Client: The target is a YCII-related domain-containing protein from Lentilactobacillus farraginis, or possibly one domain of it.

Target sequence: MFFFSLTYKKPISEVEKFLDKHNQYLDSFYQSGHFIFSGRKEPRIGGVILCKANSLKEAENIYHNDPFYKNKIADYNVIEFTPTKANALFKKII

Starting minibinder, 94 residues: GLEEQAKRQIKYIKKIKKKFEAGKLEFEEADTVFNAFIFALDLKFPKVKEKEILKSIKEFKDLKEKLSEENIEELINLEIKIAKLLLKYVKKNR

Folding the sequences together gives this model.
């Protein structure tokens, strides 16, 4: 499992120009089954994505598709982890 | 399960086809949709042995490597075909 921590490198006004394209990217990888959930950081300095992938290299190849990454809107910090406990509702998903 | 995921994939790519037919599917979005499908095949169907499915997946990957404005519709139609073949495969192998 991979936790993506996105940090914005541009003002919010520039981020908003790419939001629709970023959401299209998210929809594609939700549909593929790789993205479990995502959300905005509080305060709004970036976002988070929980990604299911087979390796760090695959996770990197996935987020290289993000328009935020391609256009230097956001940097990705990747944390690999193994879920050891989960709420019963999440066990069906993870 | 896999049957429900295959049904959702068919609905999803048909929506992408409609967006393409309306002239609203940008090249970068199509690229991401097709990449996400390739990743999905490896995540969800790593053990498929059926010859027609494997041949169609190879054809899809070969076309995706040569992605251009001229072959987007062909890739969309081929993704629909593969998703339908996978649905039939999953139902037969329940």

Where does it sit?

Consultant: On a mostly helical patch, spanning roughly target Asp20 to His34 and Glu58 to Asn71. The binder's second helix supplies most contacts, helped by its first. All structures and binding effects here are computed, not measured.

Client: Binder Tyr12, in the first helix, hydrogen-bonds to target Ser28 and rests on Gln31. Leu43, in the second, lies against target Gly33 and His34. Should I prioritize Tyr12→Phe with Leu43→Phe?

Consultant: Yes, predicted binding rises, making this the best design so far. Phe12 loses the hydrogen bond but keeps target Gln31, while Phe43 also reaches Lys52. Broader loop coverage may help, though neither replacement can be credited alone.

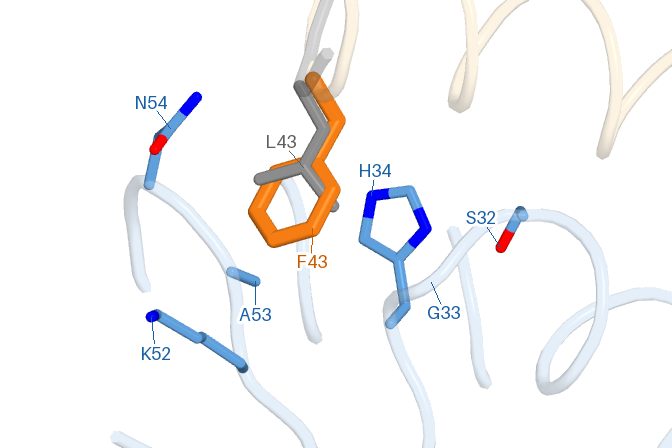
Leu43→Phe near target Gly33, His34 and Lys52, with the old side chain gray, the new orange and target residues blue. In every panel, a dashed line is a polar contact in that particular model; the description keeps to bonds found in a majority of the models.

Client: Second-helix Glu29 leans on target Gln24. Which way would Glu29→Val move binding?

Consultant: It stays about level in the prediction. Valine keeps that contact, suggesting the charge is dispensable. Glu29 remains.

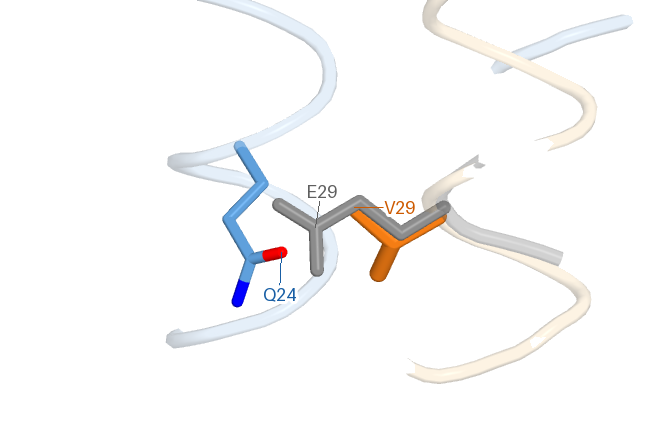
Glu29→Val beside target Gln24.

Client: First-helix Gln5 grazes target Gln31, and second-helix Thr32 meets target Tyr25. Is Gln5→Leu with Thr32→Gln harmful or helpful?

Consultant: Very harmful, as modelled. No reliable binding arrangement emerges, so contacts cannot explain the loss or assign blame.

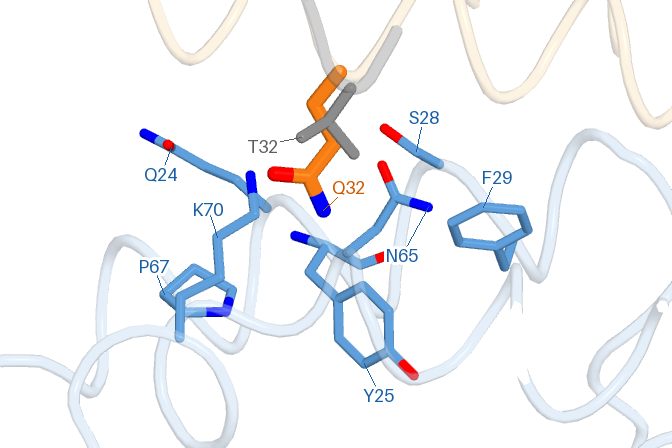
Thr32→Gln near target Tyr25 and Pro67.

Client: First-helix Arg8 brushes target Gln31. Second-helix Lys44 hydrogen-bonds to that residue's backbone and touches target Ser32. Is Arg8→Asn with Lys44→Tyr an upgrade or a downgrade?

Consultant: A predicted downgrade. Asn8 gains a backbone hydrogen bond with target Gln31, but Tyr44 shifts to Gly33. Losing lysine's hydrogen bond may be the cost, though the replacements aren't separated.

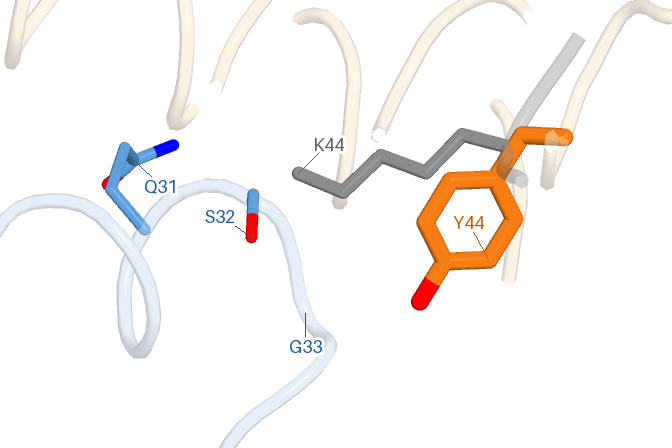
Lys44→Tyr beside target Gln31, Ser32 and Gly33.

Client: Phe12 covers target Gln31, and Phe43 covers Gly33, His34 and Lys52. Should I prioritize Phe12→Lys with Phe43→His?

Consultant: No, expected binding falls sharply, and the binder has no dependable placement. Both positions become more polar, perhaps weakening their packing, but either could be responsible.

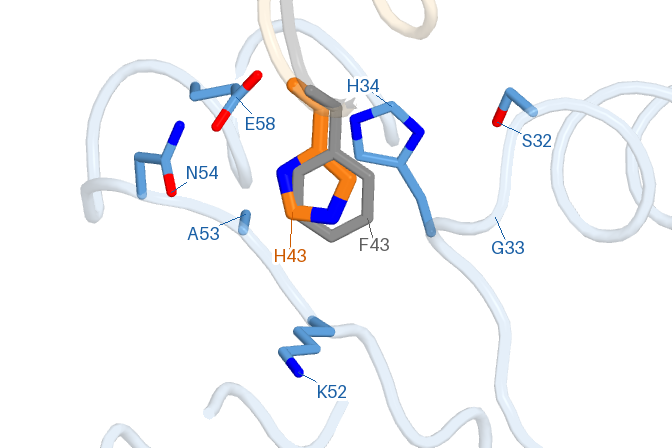
Phe43→His near target Gly33, His34 and Lys52.

Client: And against that same target loop surface, which way would Phe43→Tyr alone move binding?

Consultant: Downward, by prediction. Tyrosine keeps target His34 and Lys52 but trades Gly33 for Asn54. The hydroxyl may displace the ring without earning a hydrogen bond.

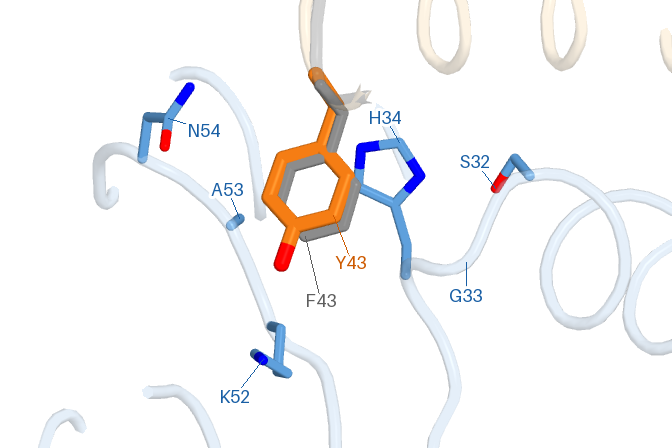
Phe43→Tyr among target Gly33, His34, Lys52 and Asn54.

Client: Is Lys44→Arg harmful or helpful, given lysine's hold on target Ser32 and the Gln31 backbone?

Consultant: Roughly neutral in the model. Arginine hydrogen-bonds to the target's Ser32 backbone instead, so one long, positive donor seems to serve like another. Lys44 stays.

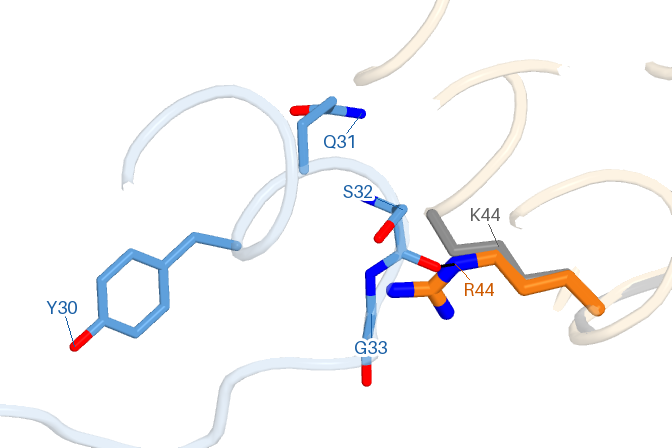
Lys44→Arg beside target Gln31 and Ser32.

Client: Ala36, in the second helix, nestles against target Ser28 and Phe29. Is Ala36→Tyr an upgrade or a downgrade?

Consultant: A large predicted downgrade, with no convincing complex. Probably a space suited to a methyl group cannot hold a ring.

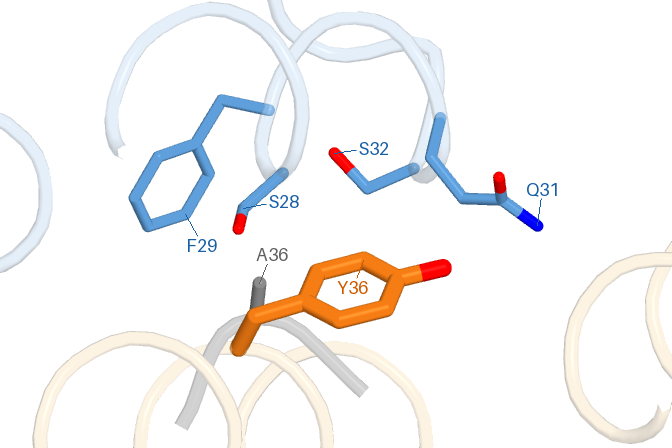
Ala36→Tyr near target Ser28 and Phe29.

Client: Should I prioritize Phe12→Asn, replacing the ring on target Gln31?

Consultant: No, computed binding falls. Asparagine still touches Gln31 and even hydrogen-bonds to it, but an exposed hydrogen bond competes with water and may be worth less than the ring's surface.

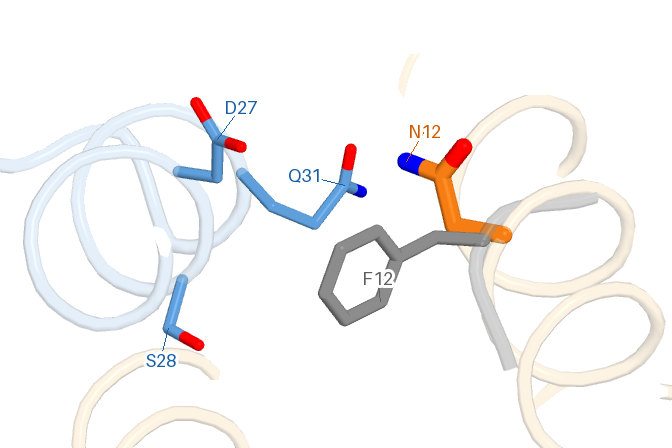
Phe12→Asn beside target Ser28 and Gln31.

Client: Second-helix Ala40 sits against target Ser32. Which way would Ala40→Gly move binding?

Consultant: Upward, the prediction says, so this becomes the best design so far. Glycine only skims target Ser32 and His34. Elsewhere, binder Phe12 gains target Ser28, and binder Lys19 and Val33 engage Gln24, although Phe39 loses target Ile62. Glycine usually destabilizes helices, but removing the methyl may let this one settle closer.

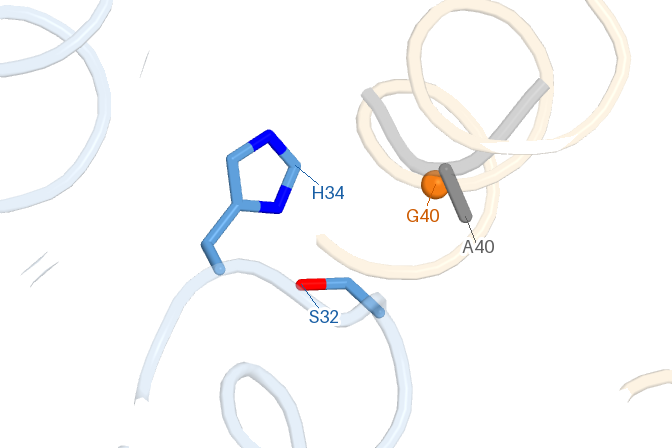
Ala40→Gly beside target Ser32 and His34.

Client: Second-helix Glu28 now just brushes target Lys21, and Lys44 still holds target Gln31 and Ser32. Is Glu28→Gln with Lys44→Phe harmful or helpful?

Consultant: Strongly harmful, as computed. Gln28 grazes target Lys70, Phe44 moves to Gly33, and binder Gln9 and Lys19 lose their hydrogen bonds to the target. A ring at 44 again forfeits lysine's backbone bond, though the lost charge at 28 may contribute.

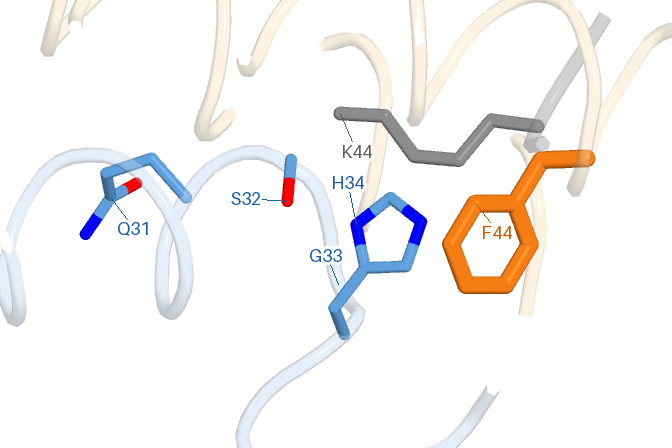
Lys44→Phe near target Gln31, Ser32 and Gly33.

Client: Back at Glu29, against target Gln24: is Glu29→Tyr an upgrade or a downgrade?

Consultant: A modelled downgrade. Tyrosine keeps the contact, but binder Lys19 loses target Gln24, and Phe12 loses target Asp27 and Ser28. Since valine was tolerated, bulk may be nudging the first helix away.

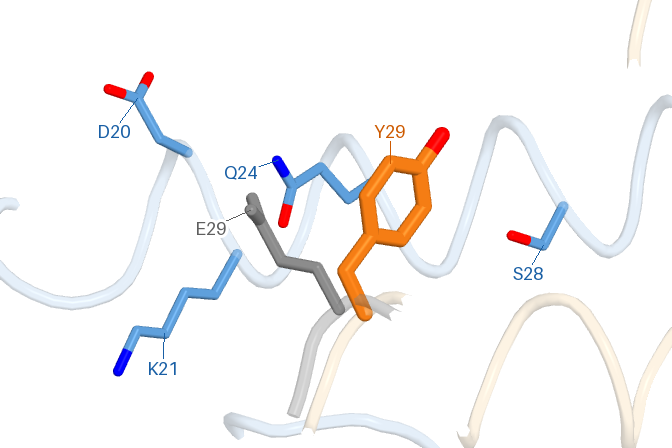
Glu29→Tyr beside target Gln24.

Client: Thr32 lies on target Tyr25. Should I prioritize Thr32→Ile?

Consultant: Yes, predicted binding rises, and this is now the best design so far. Isoleucine touches both target Tyr25 and Pro67, and binder Phe39 regains Ile62. A larger, nonpolar branched side chain plausibly suits those two rings better than a hydroxyl does.

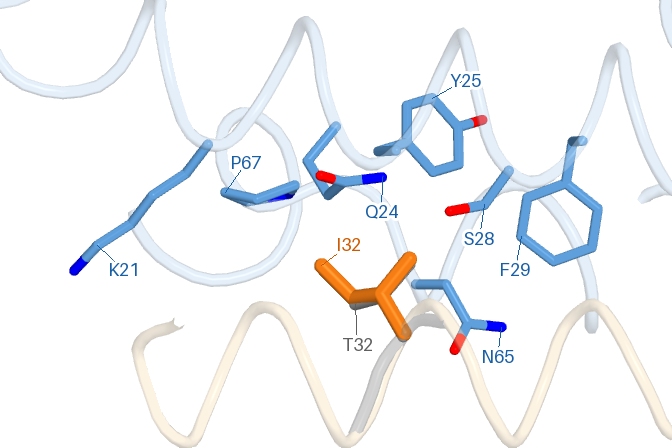
Thr32→Ile near target Tyr25 and Pro67.

Client: Glu28 now forms a salt bridge with target Lys21 and touches Pro67, while second-helix Val33 meets target Gln24. Which way would Glu28→Pro with Val33→Lys move binding?

Consultant: Steeply downward, by prediction. Pro28 makes no lasting target contact, Lys33 only grazes target Ser28, and binder Glu26 loses its own salt bridge to Lys21. Lost charge pairing, helix distortion by proline or poorer packing at 33 could each contribute.

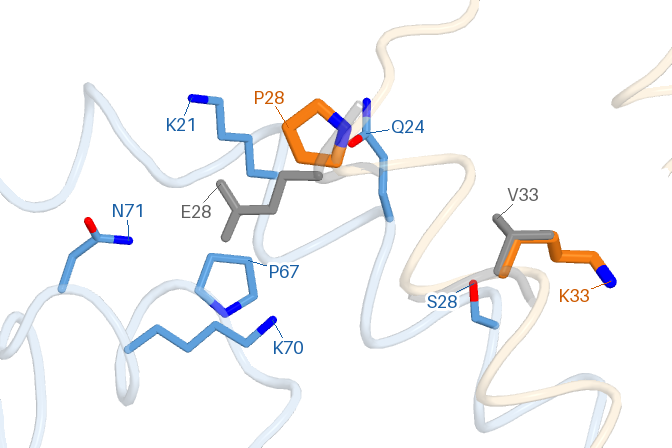
Glu28→Pro and Val33→Lys near target Lys21, Gln24, Ser28 and Pro67.

Client: In the second helix, Asp31 pairs with target Lys70, and Phe39 fits among target Phe29, Glu58, Asn61 and Ile62. Is Asp31→Tyr with Phe39→Leu harmful or helpful?

Consultant: Harmful, as modelled. Tyr31 merely brushes target Asn65 and Lys70, and Leu39 retains only Phe29. The broken salt bridge and the underfilled space are both plausible causes.

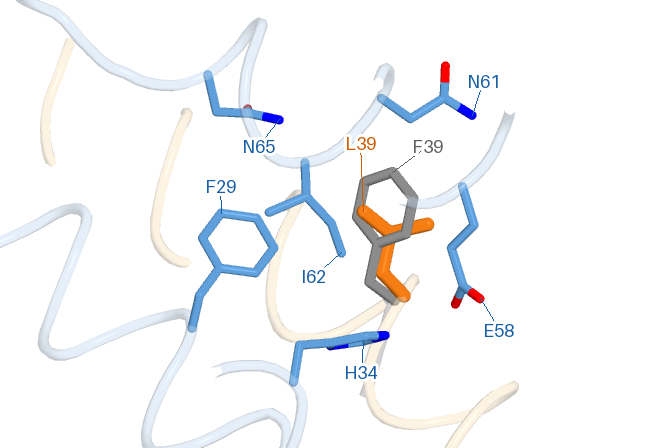
Phe39→Leu among target Phe29, Glu58, Asn61 and Ile62.

Client: Phe12 now spans target Asp27, Ser28 and Gln31. Is Phe12→Val an upgrade or a downgrade?

Consultant: A large predicted downgrade. Valine reaches only Gln31, and binder Lys19 loses its hydrogen bond to target Gln24. Taken with asparagine, this suggests the position needs size as well as nonpolar character.

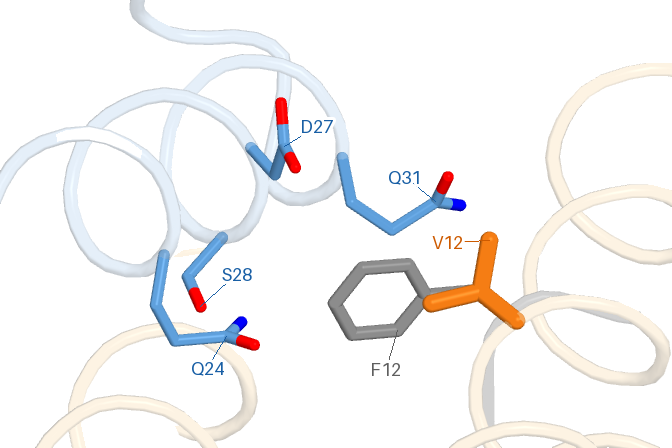
Phe12→Val near target Asp27, Ser28 and Gln31.

Client: Should I prioritize Val33→Phe, where valine rests on target Gln24?

Consultant: No, expected binding falls. The ring leaves Gln24 and only skims target Ser28, while binder Gln9 and Lys19 lose their hydrogen bonds to the target. It is probably too bulky here.

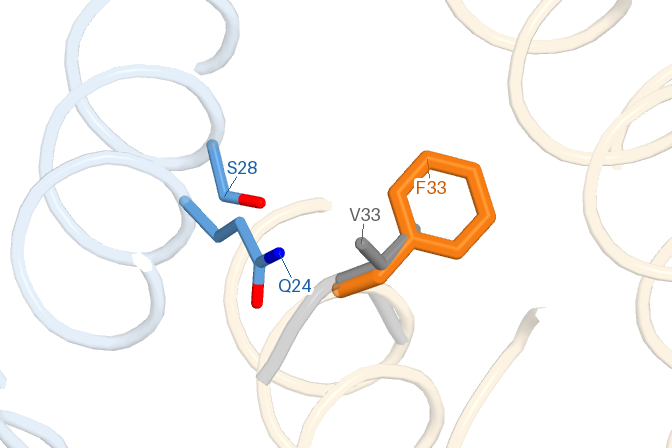
Val33→Phe near target Gln24 and Ser28.

Client: Lys44 still contacts target Ser32 and the Gln31 backbone. Which way would Lys44→Arg move binding in this newer design?

Consultant: It stays about put in the prediction. Arginine touches Ser32 but makes no backbone hydrogen bond this time, so that bond alone probably doesn't explain the losses with rings here. Lysine is kept.

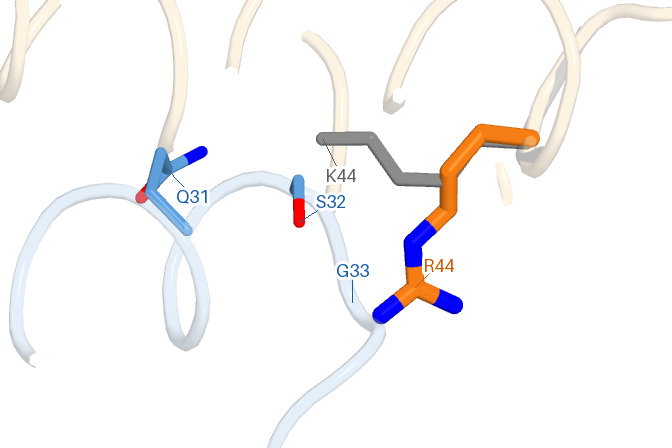
Lys44→Arg near target Gln31, Ser32 and Gly33.

Client: Which design is best overall?

Consultant: The mutant carrying Tyr12→Phe, Thr32→Ile, Ala40→Gly and Leu43→Phe. Its predicted binding is far better than the starting design's, and its interface is modelled with confidence.

Final sequence: GLEEQAKRQIKFIKKIKKKFEAGKLEFEEADIVFNAFIFGLDFKFPKVKEKEILKSIKEFKDLKEKLSEENIEELINLEIKIAKLLLKYVKKNR

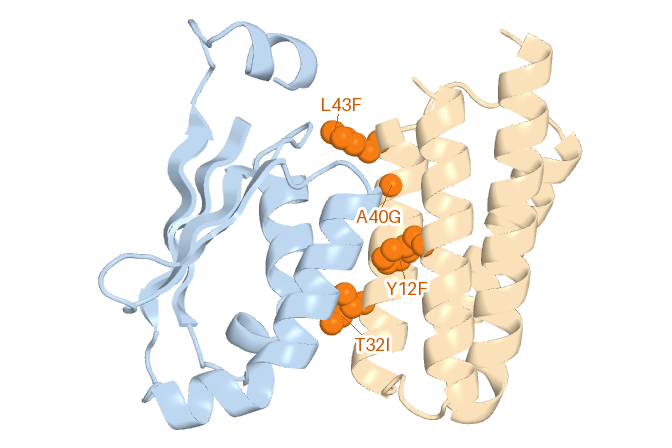
The whole final complex, with the target pale blue, the binder pale orange and side chains that differ from the start as orange spheres.

Client: What does this target want from a binder?

Consultant: The predictions favor a closely fitting, largely nonpolar face: phenylalanine at binder position 12 across target Asp27, Ser28 and Gln31, isoleucine at 32 against Tyr25 and Pro67, and phenylalanine at 43 on the loops around His34 and Lys52. Phenylalanine at 39 also looks worth keeping, though it was only changed in a pair. Between these, they favor small residues: valine at 33, alanine at 36 and glycine at 40.

Around that face, the favored model pairs binder Glu26 and Glu28 with target Lys21, and binder Asp31 with Lys70. Binder Gln9, Lys19 and Asn35 hydrogen-bond to target Gln31, Gln24 and Asn65 respectively, though none of these polar contacts is tested in isolation. Position 44 takes lysine or arginine. The predictions argue against rings at 29, 33 and 36, smaller side chains at 12, tyrosine at 43 and, less certainly, rings at 44.